User: The target is a bacterial cupin domain-containing protein: MNSSAPIPDINRLFIGARMEFEVETVFAEEGAVSPDEAHDFDEILVLLEGSIDLQLGEDREIFKGLVTKEIPAGTRHIIRALETPTKLVIIHPDRLKK

The starting minibinder is: SLEKLKEAAKILIKIGEKIGDKELIRQGEFYYELLEEAKDNEKAQKYAKKAAQVVFYDLLDELKEYFKENKPGEEYEEDLKEFEKLLEEQ

In silico complex, binder last:
Amino acid sequence: MNSSAPIPDINRLFIGARMEFEVETVFAEEGAVSPDEAHDFDEILVLLEGSIDLQLGEDREIFKGLVTKEIPAGTRHIIRALETPTKLVIIHPDRLKK
Amino acid sequence: SLEKLKEAAKILIKIGEKIGDKELIRQGEFYYELLEEAKDNEKAQKYAKKAAQVVFYDLLDELKEYFKENKPGEEYEEDLKEFEKLLEEQ
């Protein structure tokens, strides 16, 4: 169903050309880790609550509170939740165009 | 609009409570809070509104399928119609 993290949710939407976005709603506990991925599409992360360690390539940065981060296609990234709960949404605006 | 999407989130919570779907409640609560917290940040608001629209249309499709199979009654159908109406007004 969802990722290996406790209580992550993933929602996907396939609605014709005008709704070409995929959205993942994530509820994570401290220590949850996303897959290490580089997508061939852009990813947008909106952190609502808690904090994350966002790794982009070899660079790591901590974000807290309401934060929007755009991760360009081809950028390897890992998201690590640092608090319980950490709540965020991940948006893939171009995934369905493939 | 932002306010209509927040109202739609409240209806999701209401439906979730009625059918006993904890995940629906969590989704509604998450997006209500996200939309409220993002209201004063133009970039965050843009993404929050888009994310809510995408998720809510997916949930609408799932709820329509659920109601077709389970026929839970008139009160639920009125809530679903209002939910759909709010989404279509975007």

Model: All structures and binding effects here are computed predictions, not laboratory measurements.

User: Does the first step, binder substitutions R26L, F30Y and V54A, lose or gain affinity?

Model: It loses a great deal of predicted affinity. L26 gives up arginine's salt bridge to target D9 and its contact with target F27. Y30 hydrogen-bonds to the backbone of target V26 but leaves target F27, L88 and V89. A54 only grazes target F21, where valine covers a hydrophobic patch. Lost packing probably outweighs the new bond.

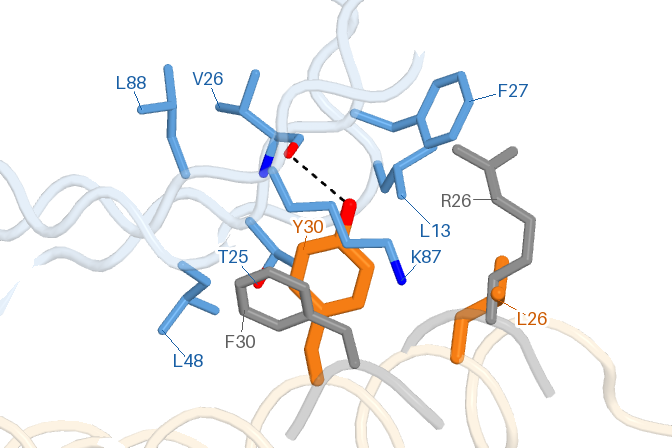
F30Y and R26L near target T25, V26 and F27, with old side chains gray, new ones orange and target residues blue. These views use one predicted model apiece and draw its polar contacts as dashes; the discussion ignores those that don't recur across predictions.

User: Up, down, or flat: binding after R26L, A51Q and Y57S?

Model: Far down, with no reliable bound arrangement predicted. Binder A51 sits against target V23 and I91, where a longer, polar glutamine may not fit. The salt bridge from binder R26 is also removed, while Y57 has no stable contact to lose.

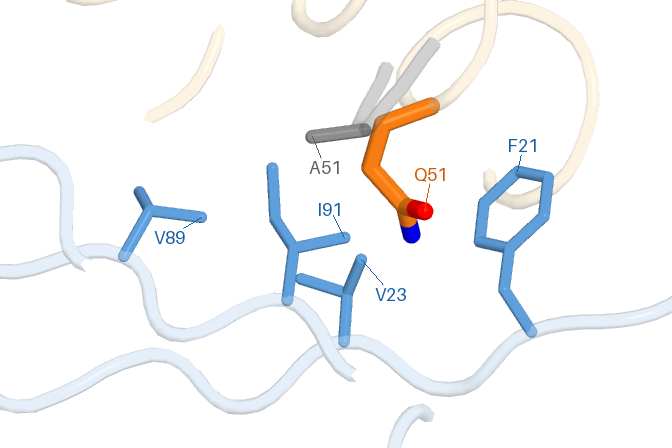
A51Q beside target V23, V89 and I91.

User: Estimate whether R26G, K50E and V54N improve, impair, or maintain binding.

Model: They are predicted to impair it severely, and the binder cannot be placed with confidence. In the baseline, binder K50 and V54 both touch target F21. Asparagine brings a polar group to that greasy surface, and glycine may loosen the binder's second helix.

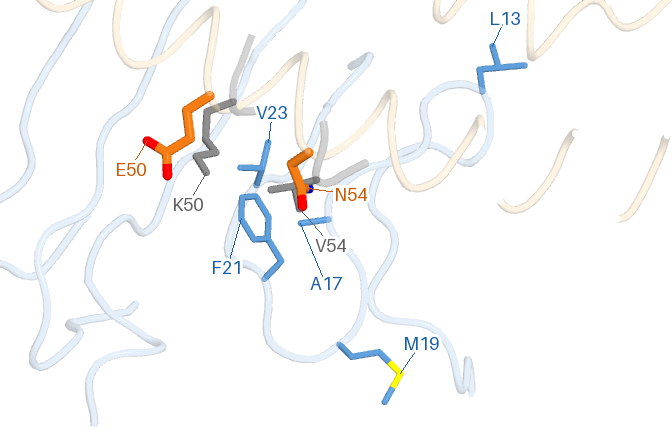
V54N and K50E near target M19, F21 and V23.

User: Any binding benefit from A38I, Y47M and A51P?

Model: None. They are a large predicted liability and give no convincing complex. Methionine cannot reproduce the hydrogen bond from binder Y47 to target E70, and proline probably distorts the third helix where it meets target V23 and I91. The original binder A38 only brushes target L66.

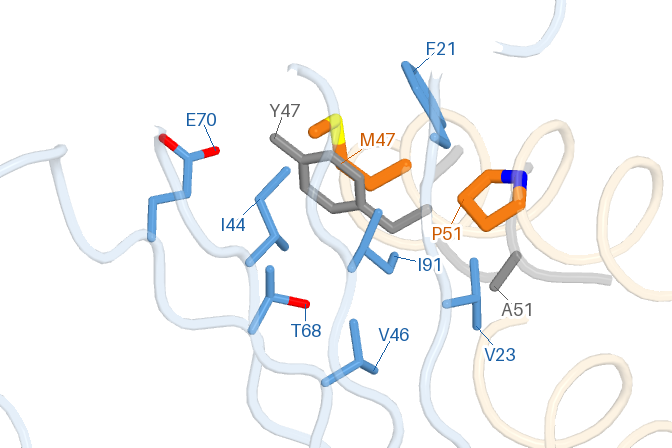
Y47M and A51P laid onto the earlier pose, near target I44, E70 and I91.

User: Good or bad for binding: E37D, D58E and D61Q?

Model: Very bad, by prediction. The shorter D37 no longer rests on target L48, the longer E58 shifts from target L13 to F14 and G16, and position 61 stays off the interface. Binder R26 also loses its salt bridge. Keeping a charge does not guarantee keeping a contact, since reach matters too.

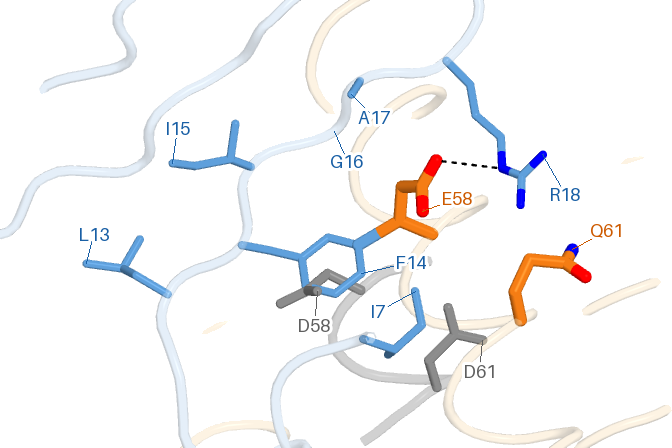
D58E and D61Q with target L13, F14 and G16.

User: True or false: Q27T, Y31F and V54Y make this a weaker binder.

Model: True, it is predicted to become much weaker. Binder Q27 and Y31 both hydrogen-bond to target T25, whereas T27 and F31 lie against target L13 without those bonds. Phenylalanine lacks the necessary hydroxyl. The bulky Y54 reaches target F14 and keeps F21, but loses target L13, M19 and V23.

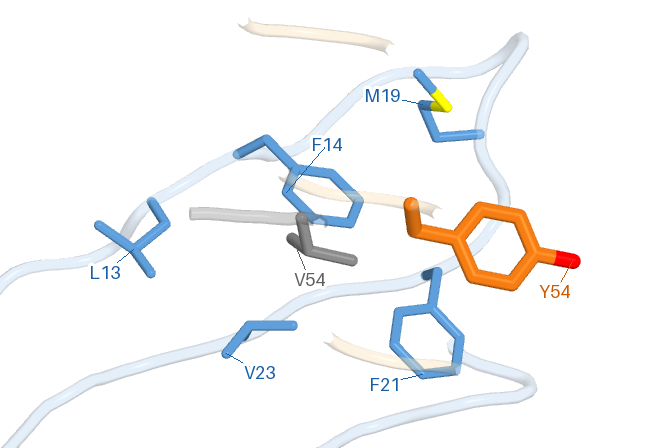
V54Y among target L13, F14, F21 and V23.

User: Does the Q27W, Y47L and D58E variant lose or gain affinity relative to the baseline?

Model: It loses heavily in predicted affinity. W27 spreads over target I10, L13, T25 and F27 but drops the hydrogen bond to T25. L47 keeps target I44 and I91 while losing T68 and the bond to E70, and binder E58 moves to target I15. Extra hydrophobic contact apparently cannot make up for these losses.

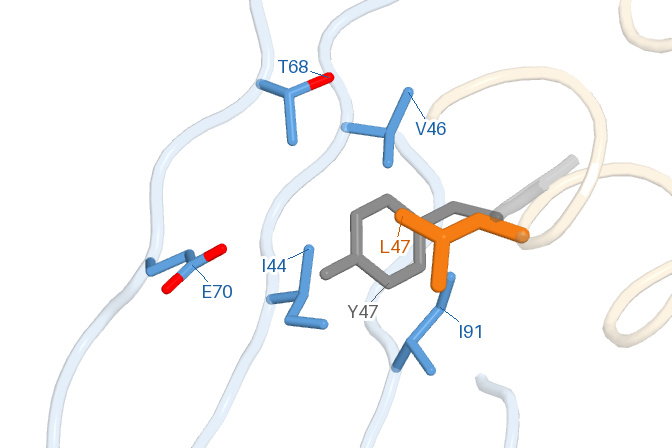
Y47L beside target I44, T68, E70 and I91.

User: Up, down, or flat after Q27N, K50I and Q90A?

Model: Predicted binding goes up, so this becomes the baseline. I50 touches target F21 as lysine does, and an uncharged, branched side chain may suit that ring better. N27 loses the hydrogen bond to target T25, only skimming it and target F14, while position 90 makes no lasting contact. The contacts do not clearly explain the gain, and no substitution can take sole credit.

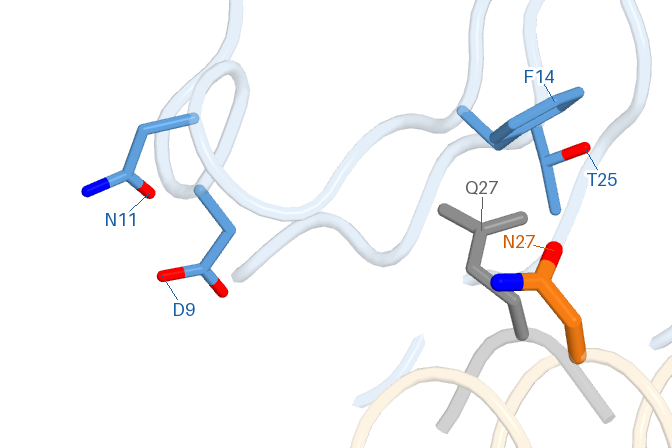
Q27N near target F14 and T25.

User: Estimate whether F30E, A44Q and I50L improve, impair, or maintain binding.

Model: They are expected to impair it greatly, and no dependable pose emerges. Binder F30 lies across target T25, F27, L48, K87, L88 and V89, and burying a charged glutamate there is probably costly. The contacts of binder A44 with target L66 and binder I50 with target F21 may suffer too.

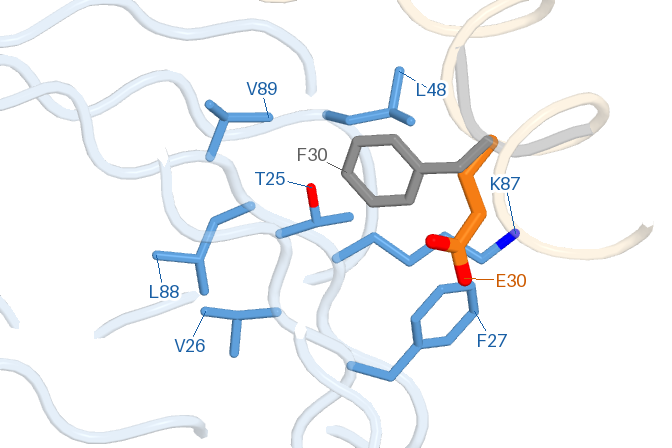
F30E laid onto the earlier pose, among target F27, L48 and V89.

User: Any binding benefit from F30D, L34F and E37M?

Model: None, the prediction is far worse. D30 retains only a faint touch on target T25. F34 extends from target L48 to V46 and V89, and M37 stays on target L48, but this neighbouring packing seems unable to replace the ring at binder position 30.

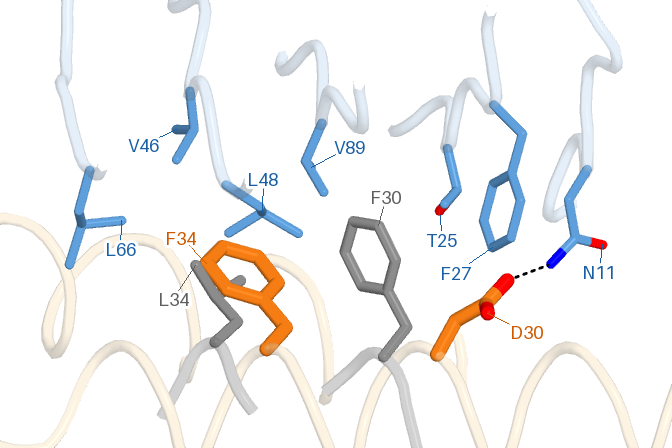
F30D and L34F near target T25, V46, L48 and V89.

User: Good or bad for binding: E23Y, E37R and Y57L?

Model: Neither, as modelled, so the baseline stays. Where glutamate only brushes target R12, Y23 hydrogen-bonds to the backbone of target L13 and F14. R37 adds a bond to the backbone of target L48, and the backbone of L57 adds one to target R18. Losses elsewhere, including the salt bridge from binder E33 to target K87, may offset these gains.

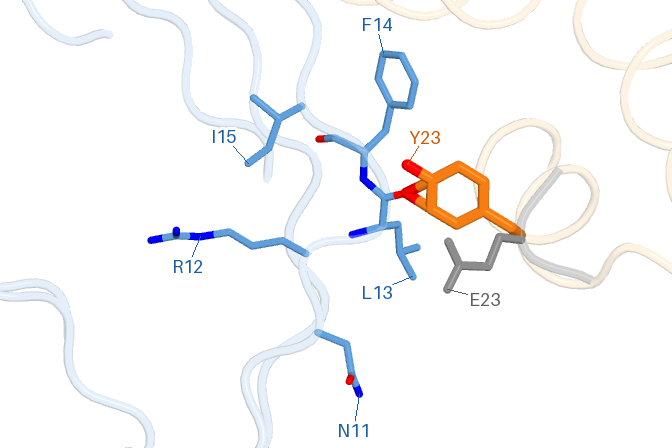
E23Y beside target R12, L13 and F14.

User: True or false: E23V, R26K and D58S weaken binding.

Model: False, predicted binding strengthens, and this is the new baseline. Binder V23 settles against target F14, and K26 adds target L13 while keeping F27. S58 keeps target F14, adds G16 and hydrogen-bonds to the backbone of A17. A small hydroxyl side chain may fit this strand better than an acid, although the step tests all three substitutions together. Binder N27 also gains a bond to target T25.

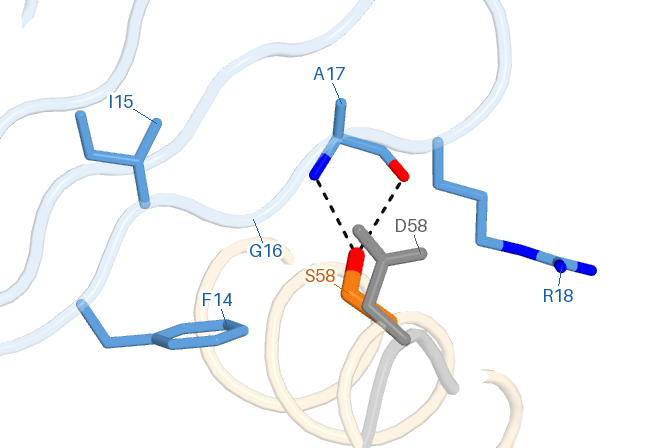
D58S beside target F14, G16 and A17.

User: Does the L24V, E42P and K43I variant lose or gain affinity?

Model: Neither gain nor loss is predicted, and it is not carried forward. Binder positions 24 and 42 have no stable target contact before or after. I43 keeps target T68 but gives up lysine's salt bridge to target E70, suggesting that this bridge is dispensable.

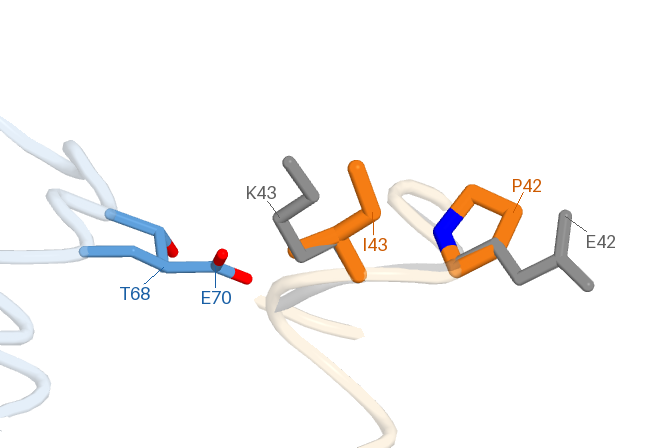
K43I and E42P with target T68 and E70.

User: Up, down, or flat: binding after Y47R, V54K and Y57Q?

Model: Sharply down in the prediction, with no trustworthy placement. Binder Y47 covers target I44 and I91, and V54 nestles against target G16, A17, R18, F21 and V23. Long, positively charged side chains probably suit neither site. Y57Q also removes a ring that leans on target R18.

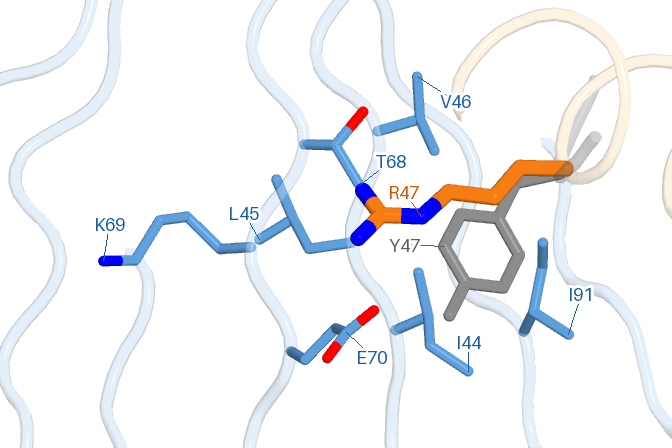
Y47R laid onto the earlier pose, near target I44, E70 and I91.

User: Estimate whether L34I, E37Q and V54N improve, impair, or maintain binding.

Model: They are predicted to impair it. I34 and Q37 both keep target L48, with I34 adding target V46. N54 bonds to the backbone of target F21 but leaves target G16, A17 and R18, and binder V23 loses target F14. A polar residue at 54 may unsettle the surrounding packing even when it finds a bonding partner.

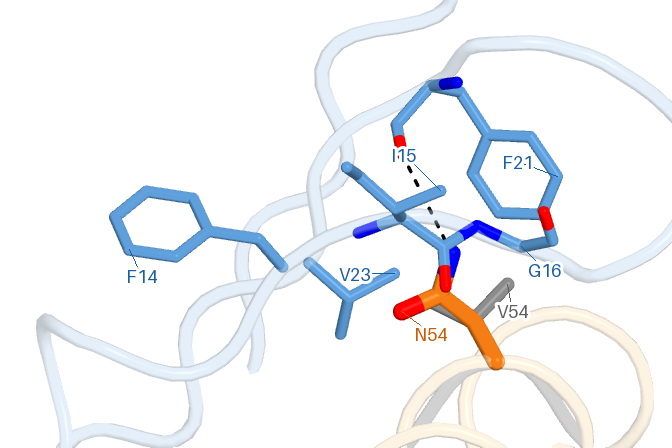
V54N near target I15, F21 and V23, with the old binder laid onto the new pose.

User: Any binding benefit from F30H, E33I and E62R?

Model: None. Computed binding falls steeply, and the binder sits differently. H30 leaves phenylalanine's patch for target L66, V67 and T68. I33 loses target L48, and R62 loses target F14. Removing binder E33's negative charge near target E49 might seem helpful, but it does not rescue this combination.

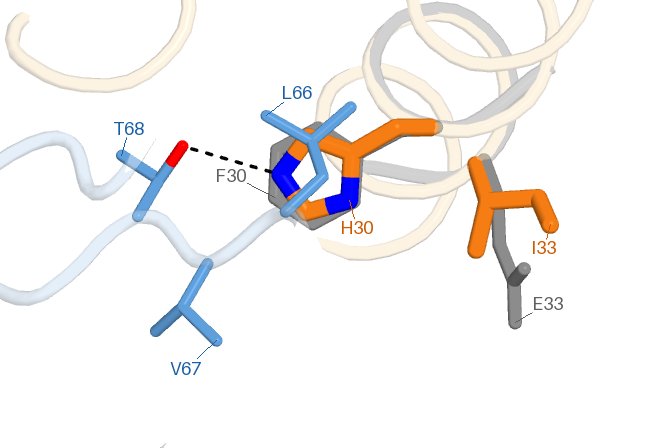
F30H and E33I with target L66, V67 and T68, the old binder laid onto the new pose.

User: Good or bad for binding: E33V, L34M and K43M?

Model: Bad, by a large predicted margin. M34 adds target V46 and V89, but V33 loses target L48, and M43 loses target T68 and E70. Binder Y47, A51 and S58 also shed contacts. Since the earlier K43I variant tolerates losing the salt bridge, the wider loss of packing is the likelier cause.

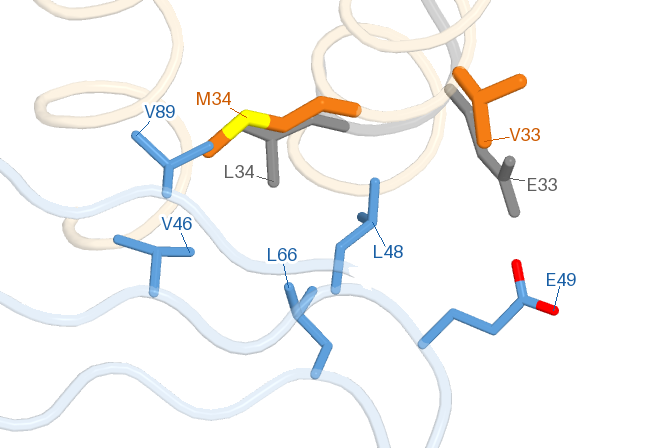
L34M and E33V near target V46, L48, E49 and V89.

User: Which design is best overall?

Model: The best predicted binder combines Q27N, K50I and Q90A with E23V, R26K and D58S, and its interface is modelled with confidence: SLEKLKEAAKILIKIGEKIGDKVLIKNGEFYYELLEEAKDNEKAQKYAKIAAQVVFYSLLDELKEYFKENKPGEEYEEDLKEFEKLLEEA

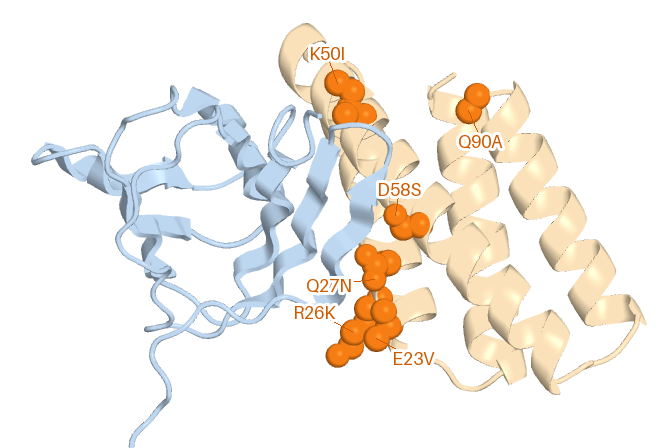
The final complex, with the target pale blue, the binder pale orange and side chains that differ from the start as orange spheres.

User: What does this target want from a binder?

Model: The predictions favor two helices laying hydrophobic side chains across the target's strands. Binder F30 covers target F27, L48 and V89, binder Y47 covers target I44 and I91 while bonding to E70, and binder V54 fits against target F21 and V23. Every variant replacing one of these fares worse, though always alongside other substitutions.

Around that core, the favored design has a small A51 facing target V89 and I91, an aliphatic I50 on target F21 and L34 on target L48. Binder N27 and Y31 supply hydrogen bonds to target T25. Binder V23, K26 and the small, polar S58 engage the target stretch from L13 to A17.

The predictions argue against charged or more polar residues at binder positions 30 and 54, shrinking or enlarging V54, glutamine or proline at 51, and glutamate at 58. They favor preserving the core's fit over simply adding contacts around it.